Antibody Fv substitutions against a Nostocales PH domain-containing protein

The site on this PH domain-containing protein from Nostocales posed a problem of mixed chemistry. Its helices exposed aromatic and aliphatic side chains among acidic and basic ones, so a binder had to cover a greasy surface without stranding the neighbouring charges away from water. All structures and outcomes here were computed, and each change in binding is a prediction rather than a measurement.

Target sequence: MVNEQHHFTSPEQQETEVWIDLMRERLKYLPNKLLAAEIEHYLKTIEENLHNQSLIDNCLYNIQILRLKSQQQPWIKLN

Starting Fv: VH: QVQLVQSGAEVKKPGSSVKVSCKASGGTFSDDFISWVRQAPGQGLEYLGYIFPDYGDINYNEKFKGRVTITADKSTSTAYMELSSLRSEDTAVYYCAREGLDLGRRPSIRYVWGQGTMVTVSS VL: DVVMTQSPLSLPVTLGQPASISCRSSQSLLKSNRYEYLNWFQQRPGQSPRRLIYKVSRRDSGVPDRFSGSGSGTDFTLKISRVEAEDVGVYYCMQSTGSPYTFGQGTKLEIK

Backbone model:
């Protein structure tokens, strides 16, 4: 367990844990490793504070800003 | 909400190729994995492959022996699946599907399918 | 390839009664000692598939709580606590632990 306060996690907290894991998988593809590290910081903060919606909201806002910075370039066709 | 709109039905001759498009629109989150699945008439679902468009990470079902090509165009939010050397057994509805990570007030996971594209291969 | 085997393939159910669909994989679906990537999809007549369950037991957004998933290792189950008329269709399990991703054969649920 990441946080001892989660002994009996709610369905909403469990969905958030899965969401974090899926986002981490996507970070492996991000070439800007400094941005990836910043996003990971917020993911860890959420994971350690699953009961604190206000903190989660702030972290999600910052992740959204960082992801928009990483997505400013259009998709490039790849073989 | 992300929506996936696919190109229209196609009738093809054996030996030719088909390219199906899948355009993502709507919602606040859009550039996750895009999968391709087909369904022959009266049959089950068969996985073709996926692409992660931002990085071009691509995975194919090797049963198609290099006949399938999956690409994406980020500027138009459109993914493509091309199947070459068509055979009558390739007659199927072809679907795209997308797993999205919603960044709204509460993290959530959404899985959305396109409407399907009927491809008929006949001589 | 990981083979996914569903049973039964045809499931007639009386309206309001429970239904249970089994899915077995030819090898363990546990990935990195963390999660089993077993998914359940519903396809209503004439419609695109819809994901109901991911990671064995987690309901996708908007899926009614009468649907539940369970299981581990190689044996997995989808349950519908009370079948409604709108539940008619074909149900597929799919593994996304290993490449290529593979589906079960489907279970056709009908109201008898």
């Amino acid at each position: 367990m990441v946080n001892e306060q989660h002994h009996f996690t709610s369905p909403e907290q469990q969905e958030t844990e899965v969401w974090i894991d899926l986002m981490r998988e996507r970070l492996k593809y991000l070439p800007n490793k400094l941005l990836a590290a910043e996003i990971e910081h917020y993911l860890k903060t959420i994971e350690e504070n699953l009961h604190n919606q206000s903190l989660i909201d702030n972290c999600l806002y910052n992740i959204q800003i960082l992801r928009l910075k990483s997505q400013q370039q259009p998709w490039i066709k790849l073989n | 909400q992300v929506q996936l709109v696919q190109s229209g039905a196609e009738v093809k001759k054996p030996g030719s190729s088909v390219k199906v498009s899948c355009k993502a629109s709507g919602g606040t989150f859009s550039d996750d994995f895009i999968s391709w699945v087909r369904q022959a008439p009266g049959q089950g679902l068969e996985y073709l492959g996926y692409i992660f468009p931002d990085y071009g990470d691509i995975n194919y079902n090797e049963k198609f022996k290099g006949r399938v090509t999956i690409t994406a165009d980020k500027s138009t939010s459109t993914a493509y699946m091309e199947l070459s050397s068509l055979r009558s057994e390739d007659t199927a509805v072809y679907y795209c599907a997308r797993e999205g990570l919603d960044l709204g007030r509460r993290p959530s996971i959404r899985y959305v399918w396109g409407q399907g594209t009927m491809v008929t291969v006949s001589s | 390839d990981v083979v996914m085997t569903q049973s039964p393939l045809s499931l007639p159910v009386t309206l309001g009664q429970p239904a249970s669909i089994s899915c077995r994989s030819s090898q363990s679906l546990l990935k990195s000692n963390r999660y089993e990537y077993l998914n359940w999809f519903q396809q209503r007549p004439g419609q695109s598939p819809r994901r109901l369950i991911y990671k064995v037991s987690r309901r996708d957004s908007g899926v009614p709580d009468r649907f539940s998933g369970s299981g581990s290792g190689t044996d997995f189950t989808l349950k519908i606590s009370r079948v409604e008329a709108e539940d008619v269709g074909v149900y597929y399990c799919m593994q996304s632990t290993g490449s290529p991703y593979t589906f079960g054969q489907g279970t056709k649920l009908e109201i008898k």

Numbering is sequential along each chain. Binder residues are marked VH or VL, and unmarked residues belong to the target.

In the starting model, CDR-H3 laid VH Leu101, VH Leu103, VH Pro107 and VH Ile109 around Trp19. VH Glu99 formed a salt bridge with Arg26, and VH Asp31 formed one with Arg67. CDR-H2 covered Tyr29, while VL met Val18, Asp21 and Glu25. This design was the first incumbent, meaning the best so far, and each step was built on the current incumbent and compared with it.

Step 1. The substitutions VH phenylalanine 52 to isoleucine and VH serine 108 to arginine left the score about level, and the incumbent stayed. The phenyl ring had rested against Arg26 and Tyr29, whereas isoleucine reached only Tyr29. VH Arg108 merely grazed Glu15 and Trp19, as serine had. VH Asp57 also lost its hydrogen bond to Tyr29, so the lost contacts were probably minor or were offset elsewhere.

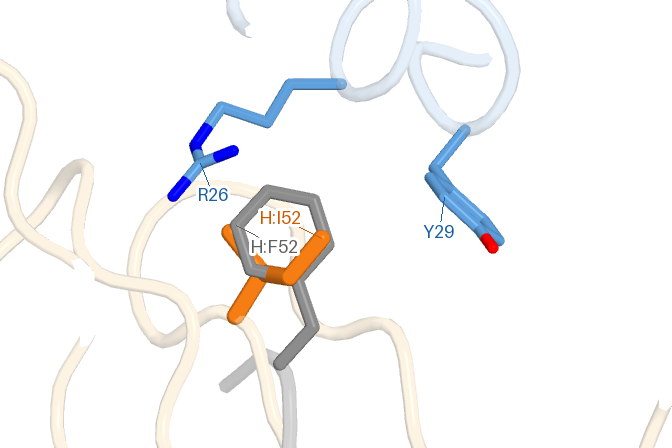
VH phenylalanine 52 to isoleucine beside Arg26 and Tyr29, with the old side chain gray, the new one orange and target residues blue. Each close-up shows one of several predicted models, with close polar atoms joined by dashes; some don't hold up in repeat predictions, and the text doesn't count them.

Step 2. VH leucine 103 to phenylalanine, with VH arginine 106 to lysine, was superior by the score and became the incumbent. Leucine had touched only Trp19, but phenylalanine also reached Met23, Ile63, Gln64 and Arg67. VH Lys106 preserved the salt bridge to Glu12. The pose shifted, giving Arg67 a salt bridge from VH Asp54 and a hydrogen bond from VH Tyr55, while VH Asp57 lost its bond to Tyr29. A larger ring filling space between helices was the likeliest explanation, although neither substitution was tested alone.

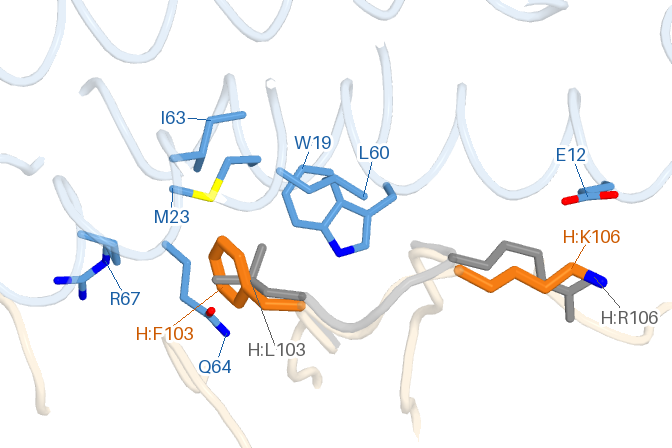
VH leucine 103 to phenylalanine and VH arginine 106 to lysine, with Glu12, Trp19, Met23, Ile63, Gln64 and Arg67.

Step 3. Combining VH aspartate 54 to arginine with VH tyrosine 55 to tryptophan gave a design inferior by the score, and it was dropped. The aspartate had paired with Arg67 and hydrogen-bonded to Gln71. The tyrosine had lain against Tyr29 and Leu30 while bonding to Arg67. The variant could not be placed reliably, but a positive charge facing Arg67 and the loss of the tyrosine hydroxyl were both plausible costs.

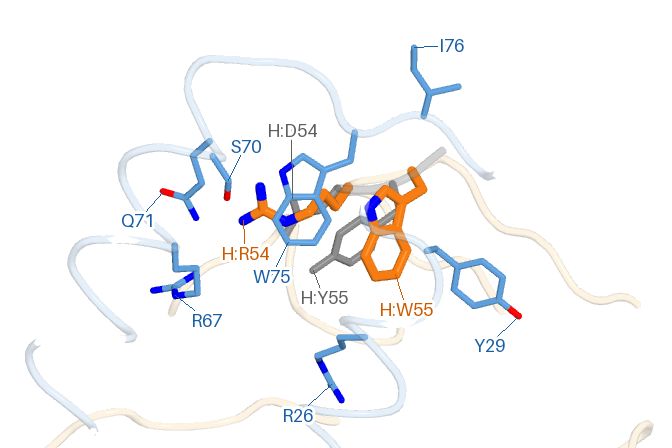
VH aspartate 54 to arginine and VH tyrosine 55 to tryptophan, with Arg26, Tyr29, Arg67, Gln71 and Trp75.

Step 4. VH glutamate 99 to leucine and VH arginine 105 to serine were together inferior by the score, so neither was kept. In the incumbent, the glutamate had a salt bridge to Arg26 and the arginine had one to the target's Asp57. The new contacts were uncertain, but neutral side chains could supply neither ion pair, which may explain the decline.

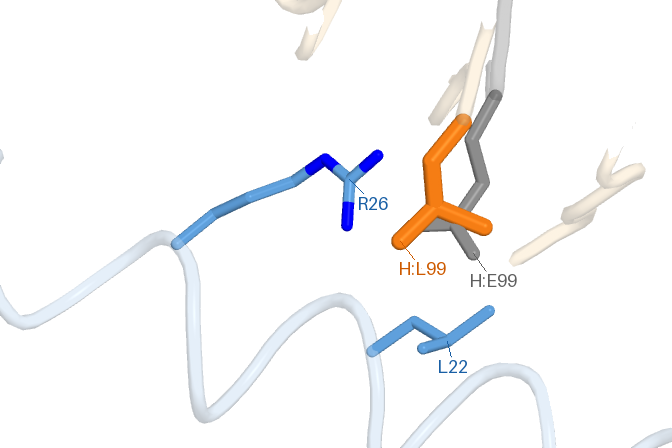
VH glutamate 99 to leucine, laid onto the earlier design's pose beside Leu22 and Arg26.

Step 5. A variant carrying VH aspartate 31 to glutamine and VH phenylalanine 103 to valine proved inferior by the score and was set aside. No dependable pose emerged. Glutamine lacked the charge that had paired with Arg67, and valine was probably too short to span Trp19, Met23 and Ile63 as the ring had. Either loss could have been responsible.

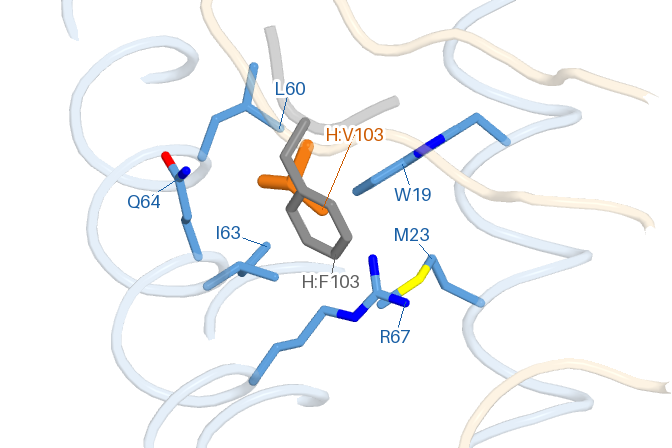
VH phenylalanine 103 to valine among Trp19, Met23, Leu60, Ile63, Gln64 and Arg67.

Step 6. With VH leucine 101 to asparagine and VH glycine 104 to alanine, the design was far inferior by the score and was discarded. Leucine had nestled against Trp19, Leu22, Met23 and Arg26, while glycine had only brushed Leu60. The variant's geometry was unresolved. A polar amide would be expected to suit that largely nonpolar patch poorly, though replacing the flexible glycine could also have strained the loop.

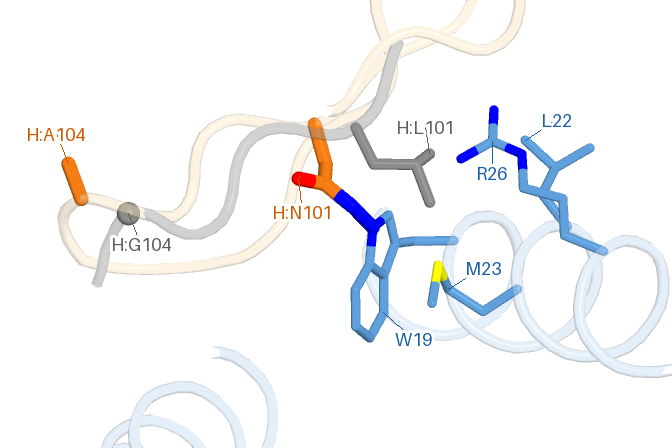
VH leucine 101 to asparagine and VH glycine 104 to alanine, with Trp19, Leu22, Met23 and Arg26.

Step 7. VH tyrosine 55 to phenylalanine plus VH glycine 56 to phenylalanine was inferior by the score, leaving the incumbent in place. The first substitution removed the hydroxyl available for bonding to Arg67. The second put a bulky ring where glycine had scarcely met Trp75. Without a trustworthy pose, a lost hydrogen bond and a crowded CDR-H2 remained only possibilities.

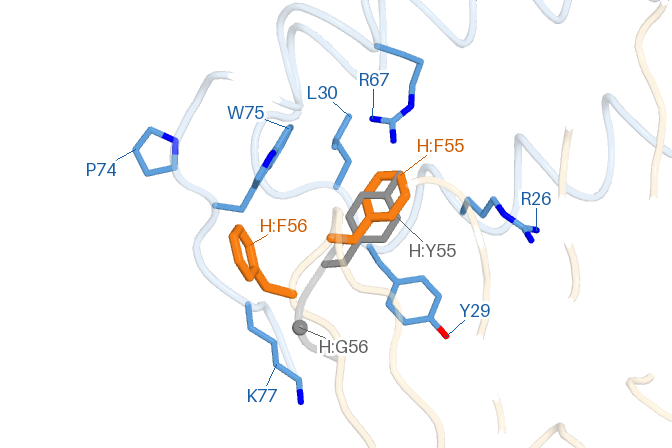
VH tyrosine 55 to phenylalanine and VH glycine 56 to phenylalanine, with Tyr29, Leu30, Arg67 and Trp75.

Step 8. The pair VH aspartate 31 to arginine and VL tyrosine 54 to leucine was inferior by the score and was not retained. The aspartate had engaged Arg26 and Arg67, and the framework tyrosine had covered Val18 and Asp21. No firm placement was obtained. Reversing a charge between two target arginines probably caused repulsion, and the smaller VL side chain may have given up contact area.

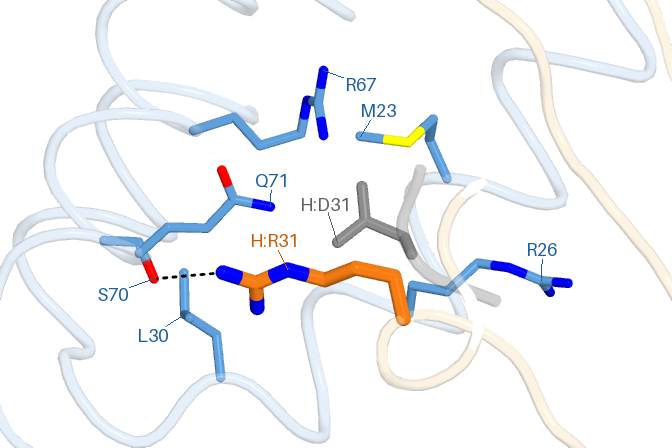
VH aspartate 31 to arginine, with Met23, Arg26, Leu30, Arg67 and Gln71.

Step 9. VH glutamate 99 to proline, together with VL arginine 58 to tyrosine, was far inferior by the score, and the incumbent stood. The glutamate had held Arg26 through a salt bridge and a backbone hydrogen bond, whereas the VL arginine had hardly reached Asp21. Proline removed the charge and probably constrained the base of CDR-H3. That made it the stronger suspect, although the new contacts could not be established.

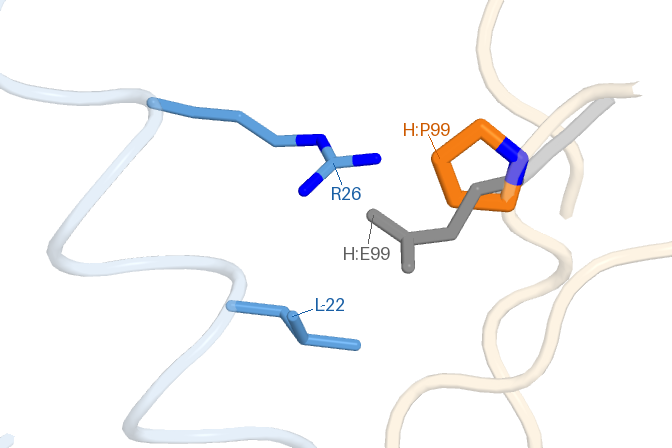
VH glutamate 99 to proline, laid onto the earlier design's pose beside Leu22 and Arg26.

Step 10. Substituting VH aspartate 57 to lysine and VH aspartate 102 to serine produced a new incumbent, superior by the score. Local contacts did not explain this, since VH Lys57 still lay against Tyr29 and VH Ser102 kept the backbone hydrogen bond to Trp19. The pose moved, however. VL Lys31 gained a salt bridge to Glu25 as VL Lys55 lost one, and VL Tyr35 and VL Tyr37 engaged Asp21, while other VL contacts with Glu15 and Glu25 lapsed. Removing two negative charges may have suited this acid-rich helix.

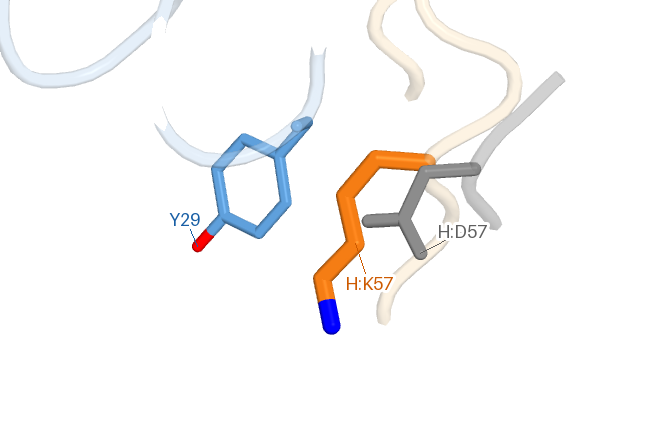
VH aspartate 57 to lysine beside Tyr29.

Step 11. VH phenylalanine 103 to tyrosine and VH proline 107 to isoleucine were roughly tied with the incumbent by the score and were not adopted. Tyrosine retained Trp19, Met23 and Ile63, exchanging Gln64 for Leu60. Isoleucine added Thr16 to the proline's contacts with Trp19 and Leu60, but VH Lys106 lost its hold on Glu12. The patch appeared to tolerate these side chains, perhaps with gains and losses cancelling.

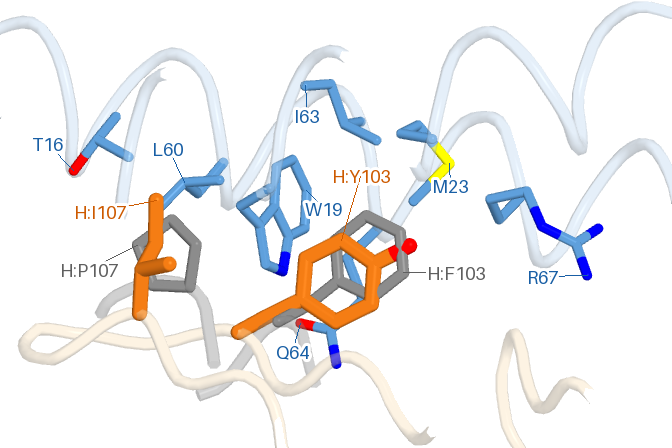
VH phenylalanine 103 to tyrosine and VH proline 107 to isoleucine, with Thr16, Trp19, Met23, Leu60 and Ile63.

Step 12. VL asparagine 33 to arginine with VL arginine 58 to tyrosine was superior by the score, and both were carried forward. VL Tyr58 covered Gln14 as well as the Val18 that arginine had touched. VL Arg33, like asparagine, made no persistent contact, but its neighbours gained some: VL Lys31 leaned on Glu25, VL Ser32 hydrogen-bonded to Asp21, and VL Arg34 paired with Glu17. Either the ring or a resettled CDR-L1 could have helped. The same tyrosine had appeared in step 9, which further implicated proline there.

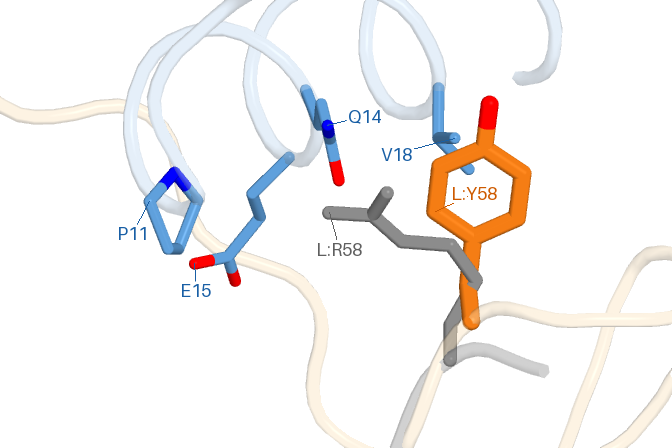
VL arginine 58 to tyrosine, with Pro11, Gln14, Glu15 and Val18.

Step 13. The single substitution VH phenylalanine 33 to leucine was superior by the score and entered the incumbent. Both side chains only skimmed Arg26, so the benefit was probably indirect. VL Arg33 now formed salt bridges with Asp21 and Glu25, while VL Lys31 released Glu25 and VH Asp31 no longer rested against Arg26. The smaller side chain may have let the Fv settle differently along the helix.

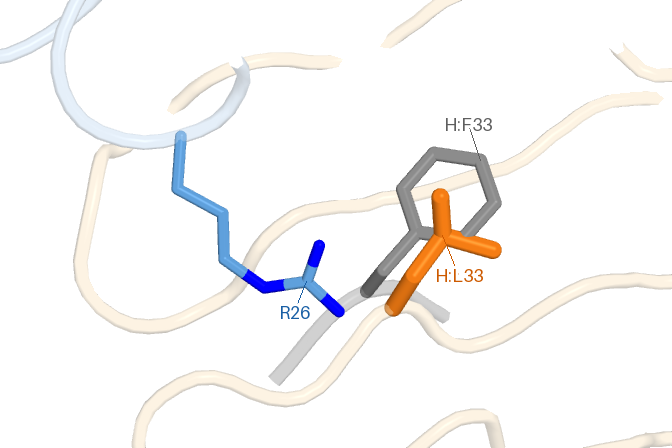
VH phenylalanine 33 to leucine beside Arg26.

Step 14. VH phenylalanine 29 to histidine and VH phenylalanine 52 to leucine made a design superior by the score, which replaced the incumbent. Histidine reached Leu68 from a position that had lacked any lasting contact. Leucine kept both Arg26 and Tyr29, unlike the isoleucine of step 1. VH Asp31 gained a salt bridge to Arg26, VH Arg110 gained one to Glu15, and VH Lys74 met Trp75, although VH Asp54 lost its bond to Gln71. The broader footprint plausibly helped, but the credit could not be divided.

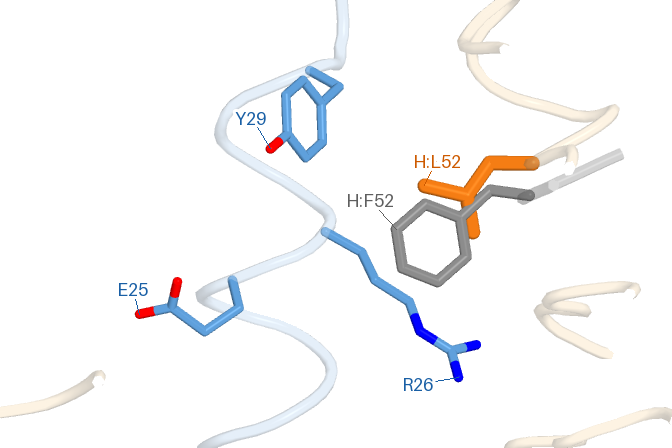
VH phenylalanine 52 to leucine, with Glu25, Arg26 and Tyr29.

Step 15. VH histidine 29 to phenylalanine, combined with VH glutamate 99 to arginine, was far inferior by the score and was rejected. The restored phenylalanine gave up Leu68. VH Arg99 touched Leu22 but set a positive charge next to Arg26, where a salt bridge had been. The links from VH Asp31 to Arg26 by salt bridge, from VH Tyr55 to Arg67 and from VL Tyr37 to Leu22 also disappeared. Repulsion was probably the main cost, consistent with the declines in steps 4 and 9, although the glutamate was never replaced alone.

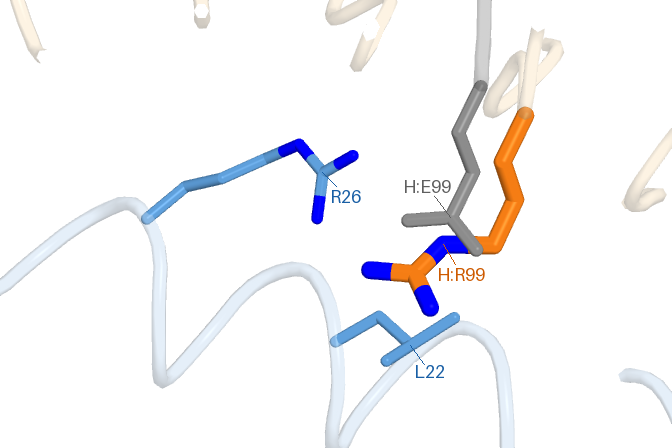
VH glutamate 99 to arginine beside Leu22 and Arg26.

The best design overall was the incumbent from step 14, which was far superior to the start by the score and had a confidently predicted interface. It carried VH His29, Leu33, Leu52, Lys57, Ser102, Phe103 and Lys106, together with VL Arg33 and Tyr58.

Final Fv: VH: QVQLVQSGAEVKKPGSSVKVSCKASGGTHSDDLISWVRQAPGQGLEYLGYILPDYGKINYNEKFKGRVTITADKSTSTAYMELSSLRSEDTAVYYCAREGLSFGRKPSIRYVWGQGTMVTVSS VL: DVVMTQSPLSLPVTLGQPASISCRSSQSLLKSRRYEYLNWFQQRPGQSPRRLIYKVSYRDSGVPDRFSGSGSGTDFTLKISRVEAEDVGVYYCMQSTGSPYTFGQGTKLEIK

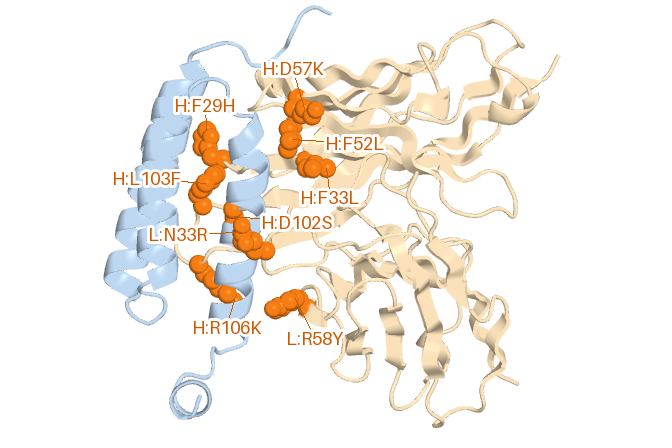
The whole final complex, with the target pale blue, the binder pale orange and side chains that differ from the start as orange spheres.

The predictions favored a hydrophobic CDR-H3 around Trp19, with leucine at VH 101, an aromatic ring at VH 103 reaching Met23 and Ile63, and nonpolar side chains at VH 107 and VH 109. Beside that core, they favored acids facing the target's arginines: VH Glu99 for Arg26, VH Asp54 for Arg67 and VH Asp31 for both. VH Tyr55 added a hydrogen bond to Arg67 and shared Tyr29 with VH Leu52.

At the edges, the preferred models had VL tyrosines over Gln14, Val18 and Asp21, histidine at VH 29 against Leu68, and leucine in place of phenylalanine at VH 33. Only that last preference was isolated by a single substitution. The CDR-L1 salt bridges came and went and were absent from the final interface, making them a weaker guide. The predictions disfavored designs that neutralized or reversed the acids facing Arg26 and Arg67, put a polar residue at VH 101, shrank VH 103 to valine, or replaced VH Tyr55 or the glycines at VH 56 and VH 104.